Interviewer: The target is the iron donor protein CyaY from Pseudomonadota: MSDSAFESLADSLLAALEEGIGAHADAELQGGILTVDGHDGTWVVNKHAPTRQIWLSSPQSGARHYAFDAASSQWKDTRGGPDLLAHLSAELGVSLEWRPS

The starting nanobody, numbered sequentially along its chain, is: QVQLVESGGGMVQPGGSLRLSCAASGFTFSDEMMSWVRRAPGKGPEWVSTIMPDGALPNYADSVKGRFTISRDNAKNTLYLQMNSLKPEDTALYYCAADDSREGKLHWGQGTQVTVSS

Modelled complex:
Amino acid sequence: MSDSAFESLADSLLAALEEGIGAHADAELQGGILTVDGHDGTWVVNKHAPTRQIWLSSPQSGARHYAFDAASSQWKDTRGGPDLLAHLSAELGVSLEWRPS
Amino acid sequence: QVQLVESGGGMVQPGGSLRLSCAASGFTFSDEMMSWVRRAPGKGPEWVSTIMPDGALPNYADSVKGRFTISRDNAKNTLYLQMNSLKPEDTALYYCAADDSREGKLHWGQGTQVTVSS
Repeated sequence: MSDSAFESLADSLLAALEEGIGAHADAELQGGILTVDGHDGTWVVNKHAPTRQIWLSSPQSGARHYAFDAASSQWKDTRGGPDLLAHLSAELGVSLEWRPS
Repeated sequence: QVQLVESGGGMVQPGGSLRLSCAASGFTFSDEMMSWVRRAPGKGPEWVSTIMPDGALPNYADSVKGRFTISRDNAKNTLYLQMNSLKPEDTALYYCAADDSREGKLHWGQGTQVTVSS
């Protein structure tokens, strides 16, 4: 994956998360960093270009890293847990969806 | 080899303070998010706090927010947890954790014991 392809996918993901989460919680996207203020604390989701990953700091589960898998069109947990959308949906209690454009 | 060595635990009365340290080696400390995780007697692991590689965006579990402060010194490869207003519920074995973004592997130290009792 090229750097420009990663940036496009990551920016699309973060924008979709801000919109989908923002209907249910205070979400703000700025400078490639999405912050979500929920009942249980603050989630931080940011793109990390050096590793071509999405990084999550969760007030429930801590640090997670996600890499894009083109075959499944998912941001997969680098430790083999649920994909990013599934994980955030479960923690935030919302149904989140995203597709690469 | 990745090594994480926690220190600074001890016995303290409720309302007291402790500062935990974690010495890191065997990986590029300044490239990774770092976390504190604790395990109370008879319970599973509970996430406490996480900090970004550059020291930005510290995050805390609700149970410690406002009382605990995570920090890091990348020049010394050291992670810190300042614990204030300690409560008996904070009694636990505290671990420094690194989620290795490149290998997809979680590294833990041996832990340092914190005991809060009157």

Designer: All the complexes are computed models, so every binding outcome is a prediction rather than a measurement.

Interviewer: The first step changes the binder's Leu57 to Asp, in CDR2, where leucine rests against target Ile33. What happens?

Designer: The design ranks far lower, with no reliable placement on the target. A charge probably suits this hydrophobic contact poorly.

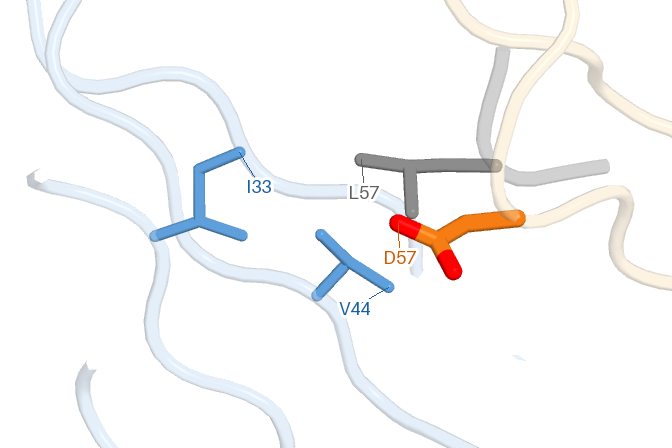
Leu57 to Asp near target Ile33 and Val44, with the old side chain gray, the new one orange and target residues blue. Only one of the repeated predictions is pictured each time, with dashes for its possible hydrogen bonds; the description keeps to bonds found in a majority of the models.

Interviewer: What about Glu32 to Thr with Ser35 to Ile, in CDR1? Glu32 has no consistent partner, and Ser35 grazes target Ala63.

Designer: Predicted binding is reduced. The modeled complex is too uncertain to show which substitution is responsible.

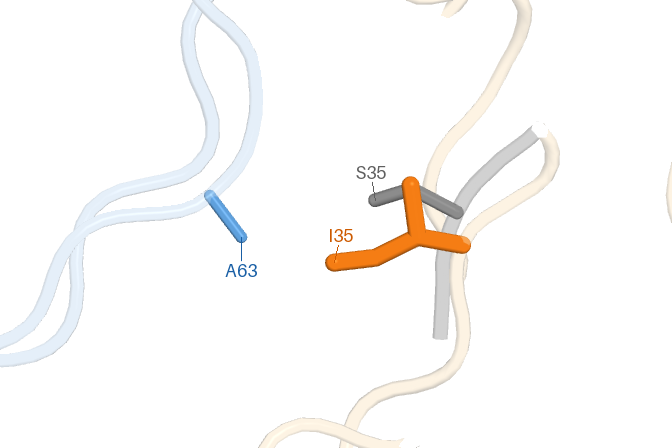
Ser35 to Ile beside target Ala63.

Interviewer: And Ser35 to Thr, by that same alanine, with Leu106 to Ile? Leu106, in CDR3, lies against target Arg79.

Designer: This pair ranks lower, with no dependable binding geometry. Both new side chains branch near the backbone, which may fit awkwardly.

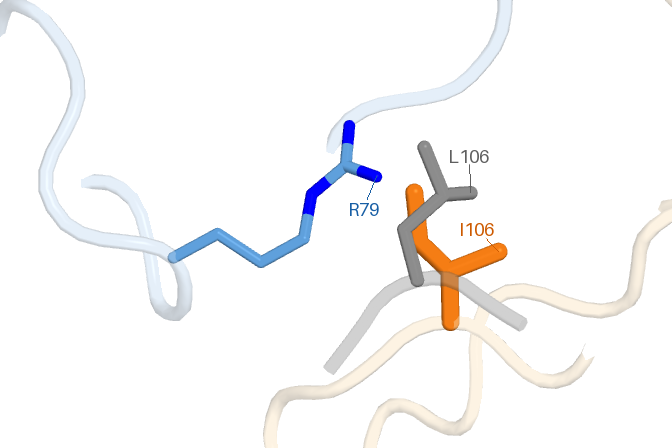
Leu106 to Ile beside target Arg79.

Interviewer: Suppose that contact with target Arg79 changes alone, through Leu106 to Gln.

Designer: Predicted binding is essentially unchanged, so the starting design remains the baseline. Glutamine keeps the contact and adds a hydrogen bond, but binder Asp99 stops packing against the arginine, perhaps offsetting the gain.

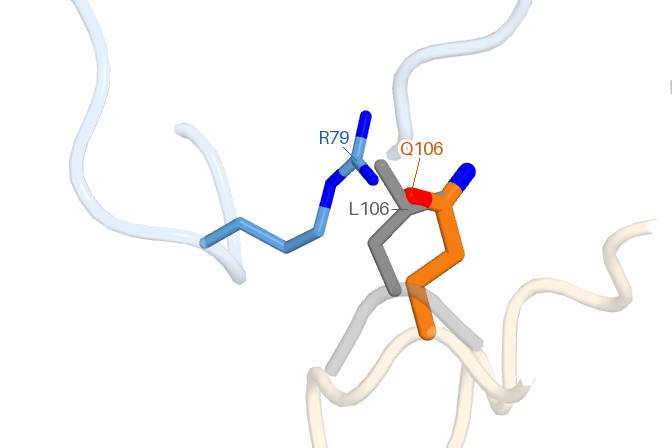
Leu106 to Gln beside target Arg79.

Interviewer: Next is Met33 to Ile with Leu57 to Val. Met33, in CDR1, touches target Trp55, Ala63 and His65, while Leu57 meets target Ile33.

Designer: It ranks far lower and cannot be placed reliably. The shorter side chains may not reach their partners, though their effects are inseparable here.

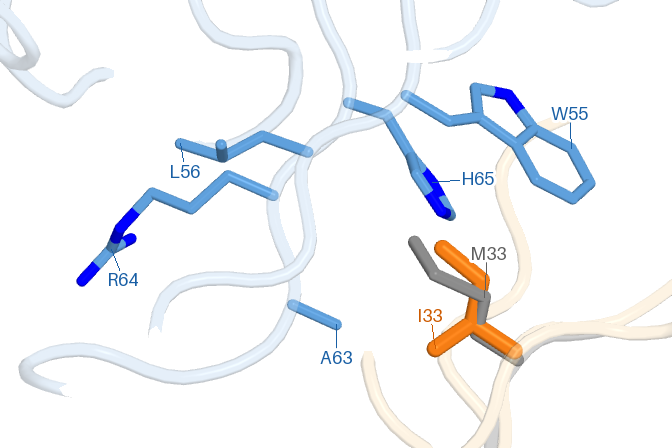
Met33 to Ile among target Trp55, Ala63 and His65.

Interviewer: How about Pro53 to Asp, in CDR2, with Leu106 to Gln? The proline sits against target Trp55, the leucine against target Arg79.

Designer: Predicted binding is improved, and both substitutions enter the baseline. Asp53 keeps the tryptophan contact and hydrogen-bonds to target His48, while Gln106 only brushes the arginine. In the binder's framework, Trp47 loses contact with target Ser58 and Ser61, and Asp62 is no longer near the like charge of target Asp40. Since Gln106 alone was neutral, Asp53 is the likelier contributor.

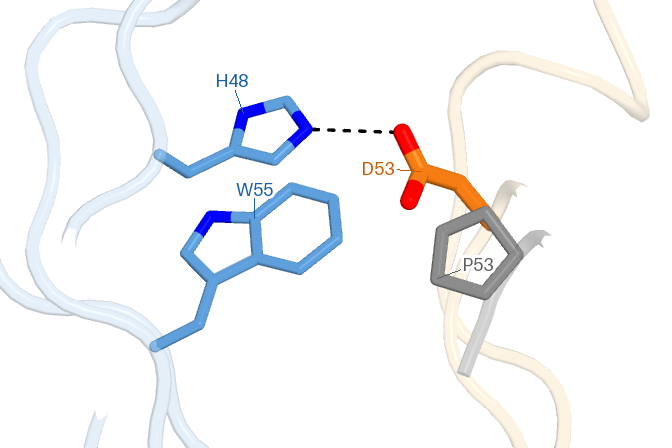
Pro53 to Asp with target His48 and Trp55.

Interviewer: Now take Met33 to Gln with Asp99 to Tyr. Met33 covers the patch around target Trp55; Asp99, in CDR3, touches target Ala63 and His65 and forms a salt bridge with target Arg79.

Designer: That ranks far below the baseline, and no trustworthy arrangement emerges. Losing hydrophobic packing, the charge pair or both could explain it.

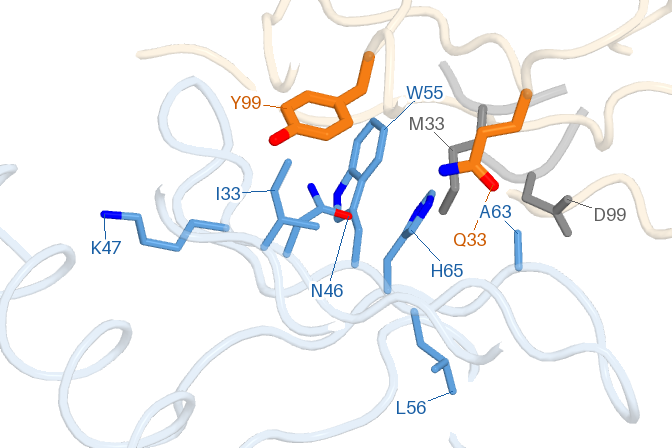
Met33 to Gln and Asp99 to Tyr near target Trp55, Ala63 and His65.

Interviewer: What does Asn59 to His do? This CDR2 asparagine hydrogen-bonds to the target's Thr42 backbone and Ser57.

Designer: Predicted binding is greatly reduced. Histidine still bonds to target Ser57, as binder Thr50 now does, and touches target Val44. However, the backbone bond disappears, as does binder Trp47's contact with target Gly62. The ring apparently cannot reproduce the amide's geometry.

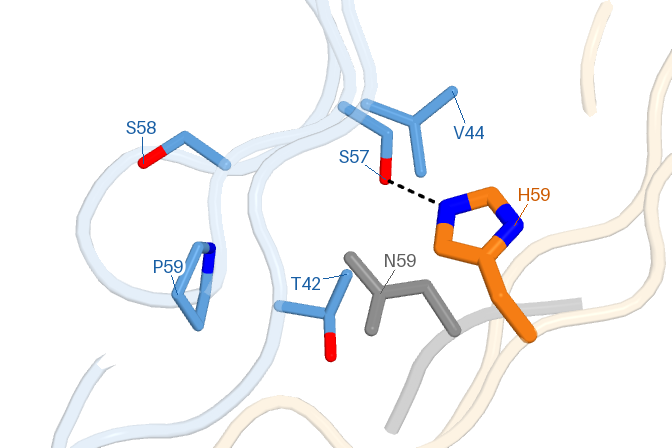
Asn59 to His among target Thr42, Val44 and Ser57.

Interviewer: And Asp53 to Tyr with Ser101 to His? Asp53 engages target His48 and Trp55. Ser101, in CDR3, touches target His65 and bonds through its backbone to target Gln53.

Designer: The pair ranks far lower, leaving the new contacts uncertain. Either ring might crowd the surface around target Trp55.

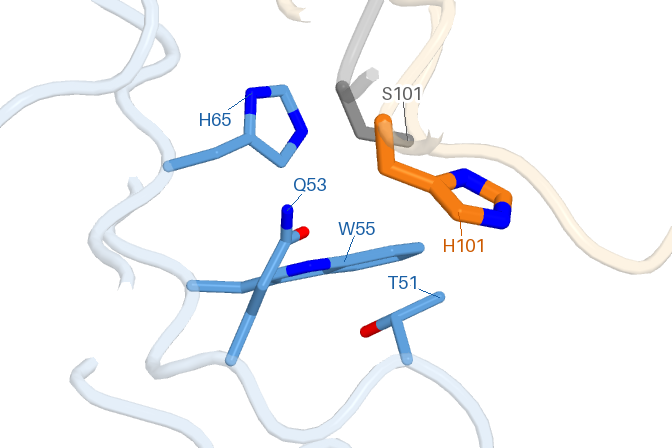
Ser101 to His near target Gln53, Trp55 and His65.

Interviewer: This step combines Ser30 to Glu with Gln106 to Ile. Ser30, in CDR1, has no stable contact, and Gln106 skims target Arg79.

Designer: It ranks lower. Glu30 finds no partner, while Ile106 and binder Asp99 pack against the arginine. Binder Asp62 again approaches target Asp40, so repulsion may contribute, but neither substitution can be singled out.

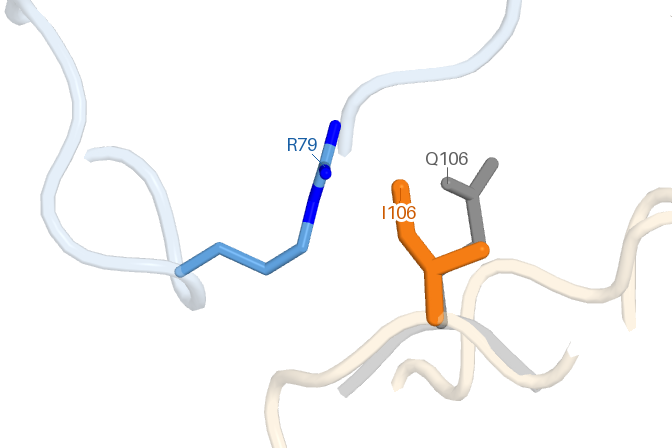
Gln106 to Ile beside target Arg79.

Interviewer: What about Glu103 to Thr, at a CDR3 position without a lasting target contact?

Designer: The design ranks higher and becomes the baseline. Thr103 makes only glancing contact with target Thr78, which hardly explains the result. Removing a negative charge might help against this acidic target.

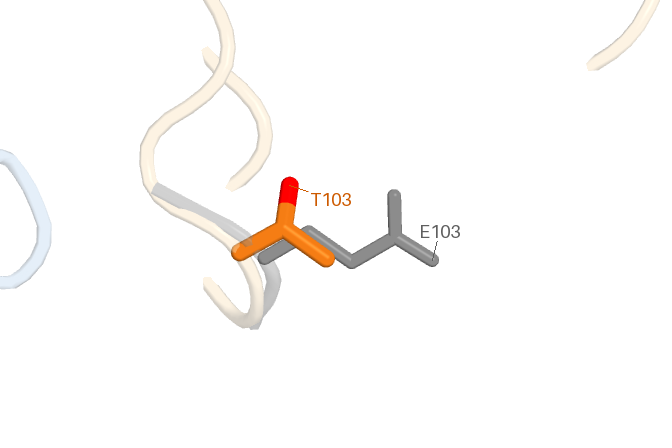
Glu103 to Thr, with no target residue close enough to draw.

Interviewer: Then comes Gln106 to Leu. In this baseline, the glutamine rests against target Arg79.

Designer: Predicted binding is sharply reduced. Leucine scarcely reaches the arginine. Binder Trp47 and Asp99 gain packing, but binder Met52 loses it with target Trp55, and binder Asp53 with target His48. Leucine and glutamine ranked alike earlier, so the preference seems to depend on the surrounding sequence.

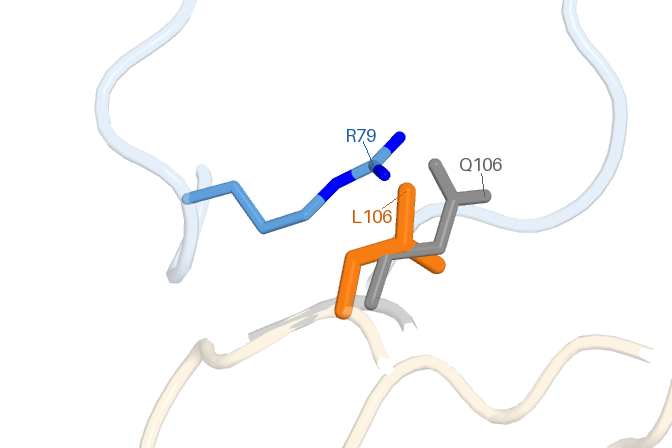
Gln106 to Leu beside target Arg79.

Interviewer: How does Gly104 to Phe fare? This CDR3 glycine lightly touches target Thr78 and Arg79.

Designer: It ranks far lower. The ring settles against target Thr78 and binder Asp99 gains packing, but binder Met52, Asp53 and Ser101 all lose some, and binder Asp62 nears target Asp40. The bulk, or the lost flexibility, may shift the whole interface.

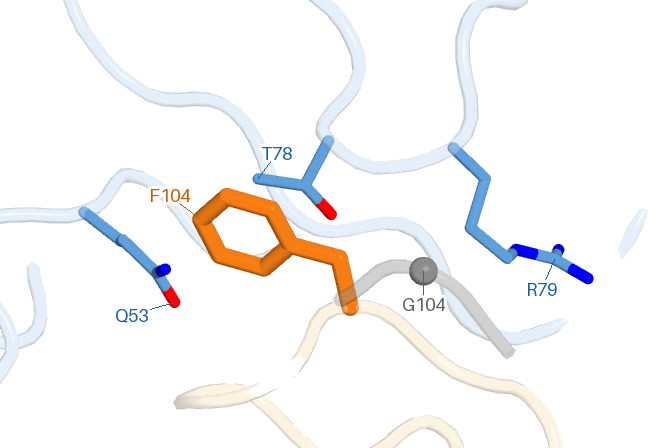
Gly104 to Phe with target Gln53, Thr78 and Arg79.

Interviewer: And Leu57 to Pro, at the contact with target Ile33?

Designer: Predicted binding is greatly reduced. Proline loses that contact and merely grazes target Thr35 and Val44. Binder Met52 and Asp54 find new partners, while Asp53 loses packing with target His48. Proline probably reshapes CDR2 and leaves the hydrophobic patch uncovered.

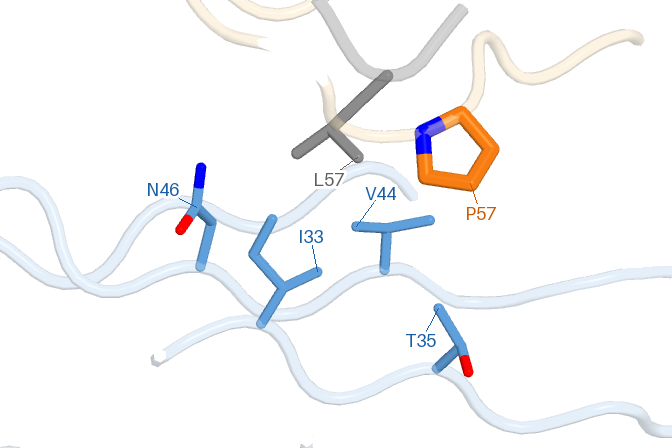
Leu57 to Pro near target Ile33, Thr35, Val44 and Asn46.

Interviewer: Consider Leu57 to Phe with Asp99 to Trp, at the target Ile33 contact and the salt bridge to target Arg79.

Designer: Together they rank far lower. Phe57 touches target Ile33 and Val44, and Trp99 lies against the arginine, but the salt bridge is gone, along with binder Asp53's packing against target His48. The lost charge pair is a plausible cause, though phenylalanine may also fit badly.

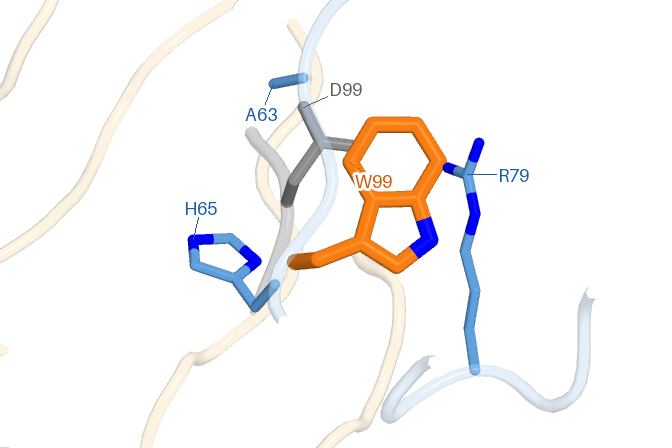
Asp99 to Trp with target Ala63, His65 and Arg79.

Interviewer: What about Met52 to Asn, in CDR2, with Ser101 to Asn? Both old residues touch target Trp55, and Ser101 also engages target Gln53 and His65.

Designer: Predicted binding is improved, and both are carried forward. Asn52 stays against the tryptophan and adds a hydrogen bond to target Asn46. Asn101 preserves serine's contacts, and binder Asn59 gains contact with target Val44. The new bond may be the reason, but neither substitution appears alone.

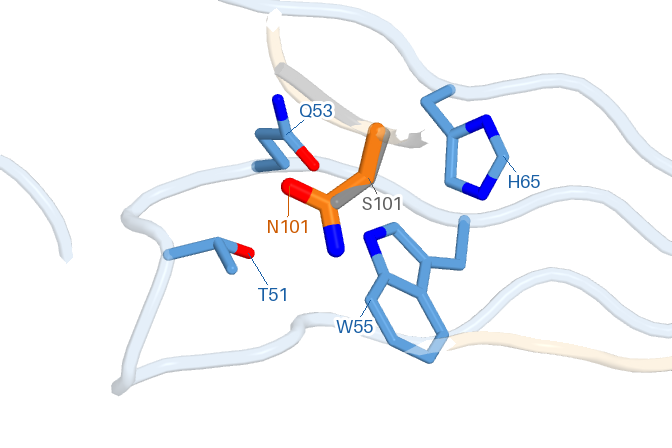
Ser101 to Asn near target Gln53, Trp55 and His65.

Interviewer: Which design ranks highest overall?

Designer: The one carrying Met52 to Asn, Pro53 to Asp, Ser101 to Asn, Glu103 to Thr and Leu106 to Gln. It ranks far above the start, with a confidently modeled interface: QVQLVESGGGMVQPGGSLRLSCAASGFTFSDEMMSWVRRAPGKGPEWVSTINDDGALPNYADSVKGRFTISRDNAKNTLYLQMNSLKPEDTALYYCAADDNRTGKQHWGQGTQVTVSS

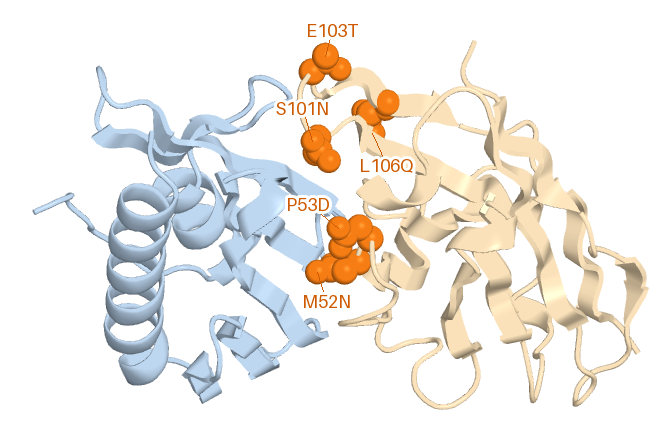
The final complex, with the target pale blue, the binder pale orange and side chains that differ from the start as orange spheres.

Interviewer: So what does this target want from a binder?

Designer: The predictions favor hydrophobic side chains fitted to its strands: Met33 against target Trp55, Ala63 and His65, and Leu57 against target Ile33 and Val44. Framework Trp47 covers the neighboring target loop at Pro59 and Gly62.

Around these, they favor compact polar residues: Asn52 bonding to target Asn46, Asp53 to target His48, Asn59 to target Thr42 and Ser57, and the Asn101 backbone to target Gln53. Target Arg79 is best met by a negative charge at binder position 99 and glutamine at 106, while position 103 does better with threonine than glutamate.

They disfavor aspartate or proline at binder position 57 and rings at 59 or 104. Replacing Met33, or putting rings at 53, 99 or 101, also looks risky, although that evidence comes from paired substitutions. In these models, extra packing seldom makes up for disturbing a well-placed polar contact.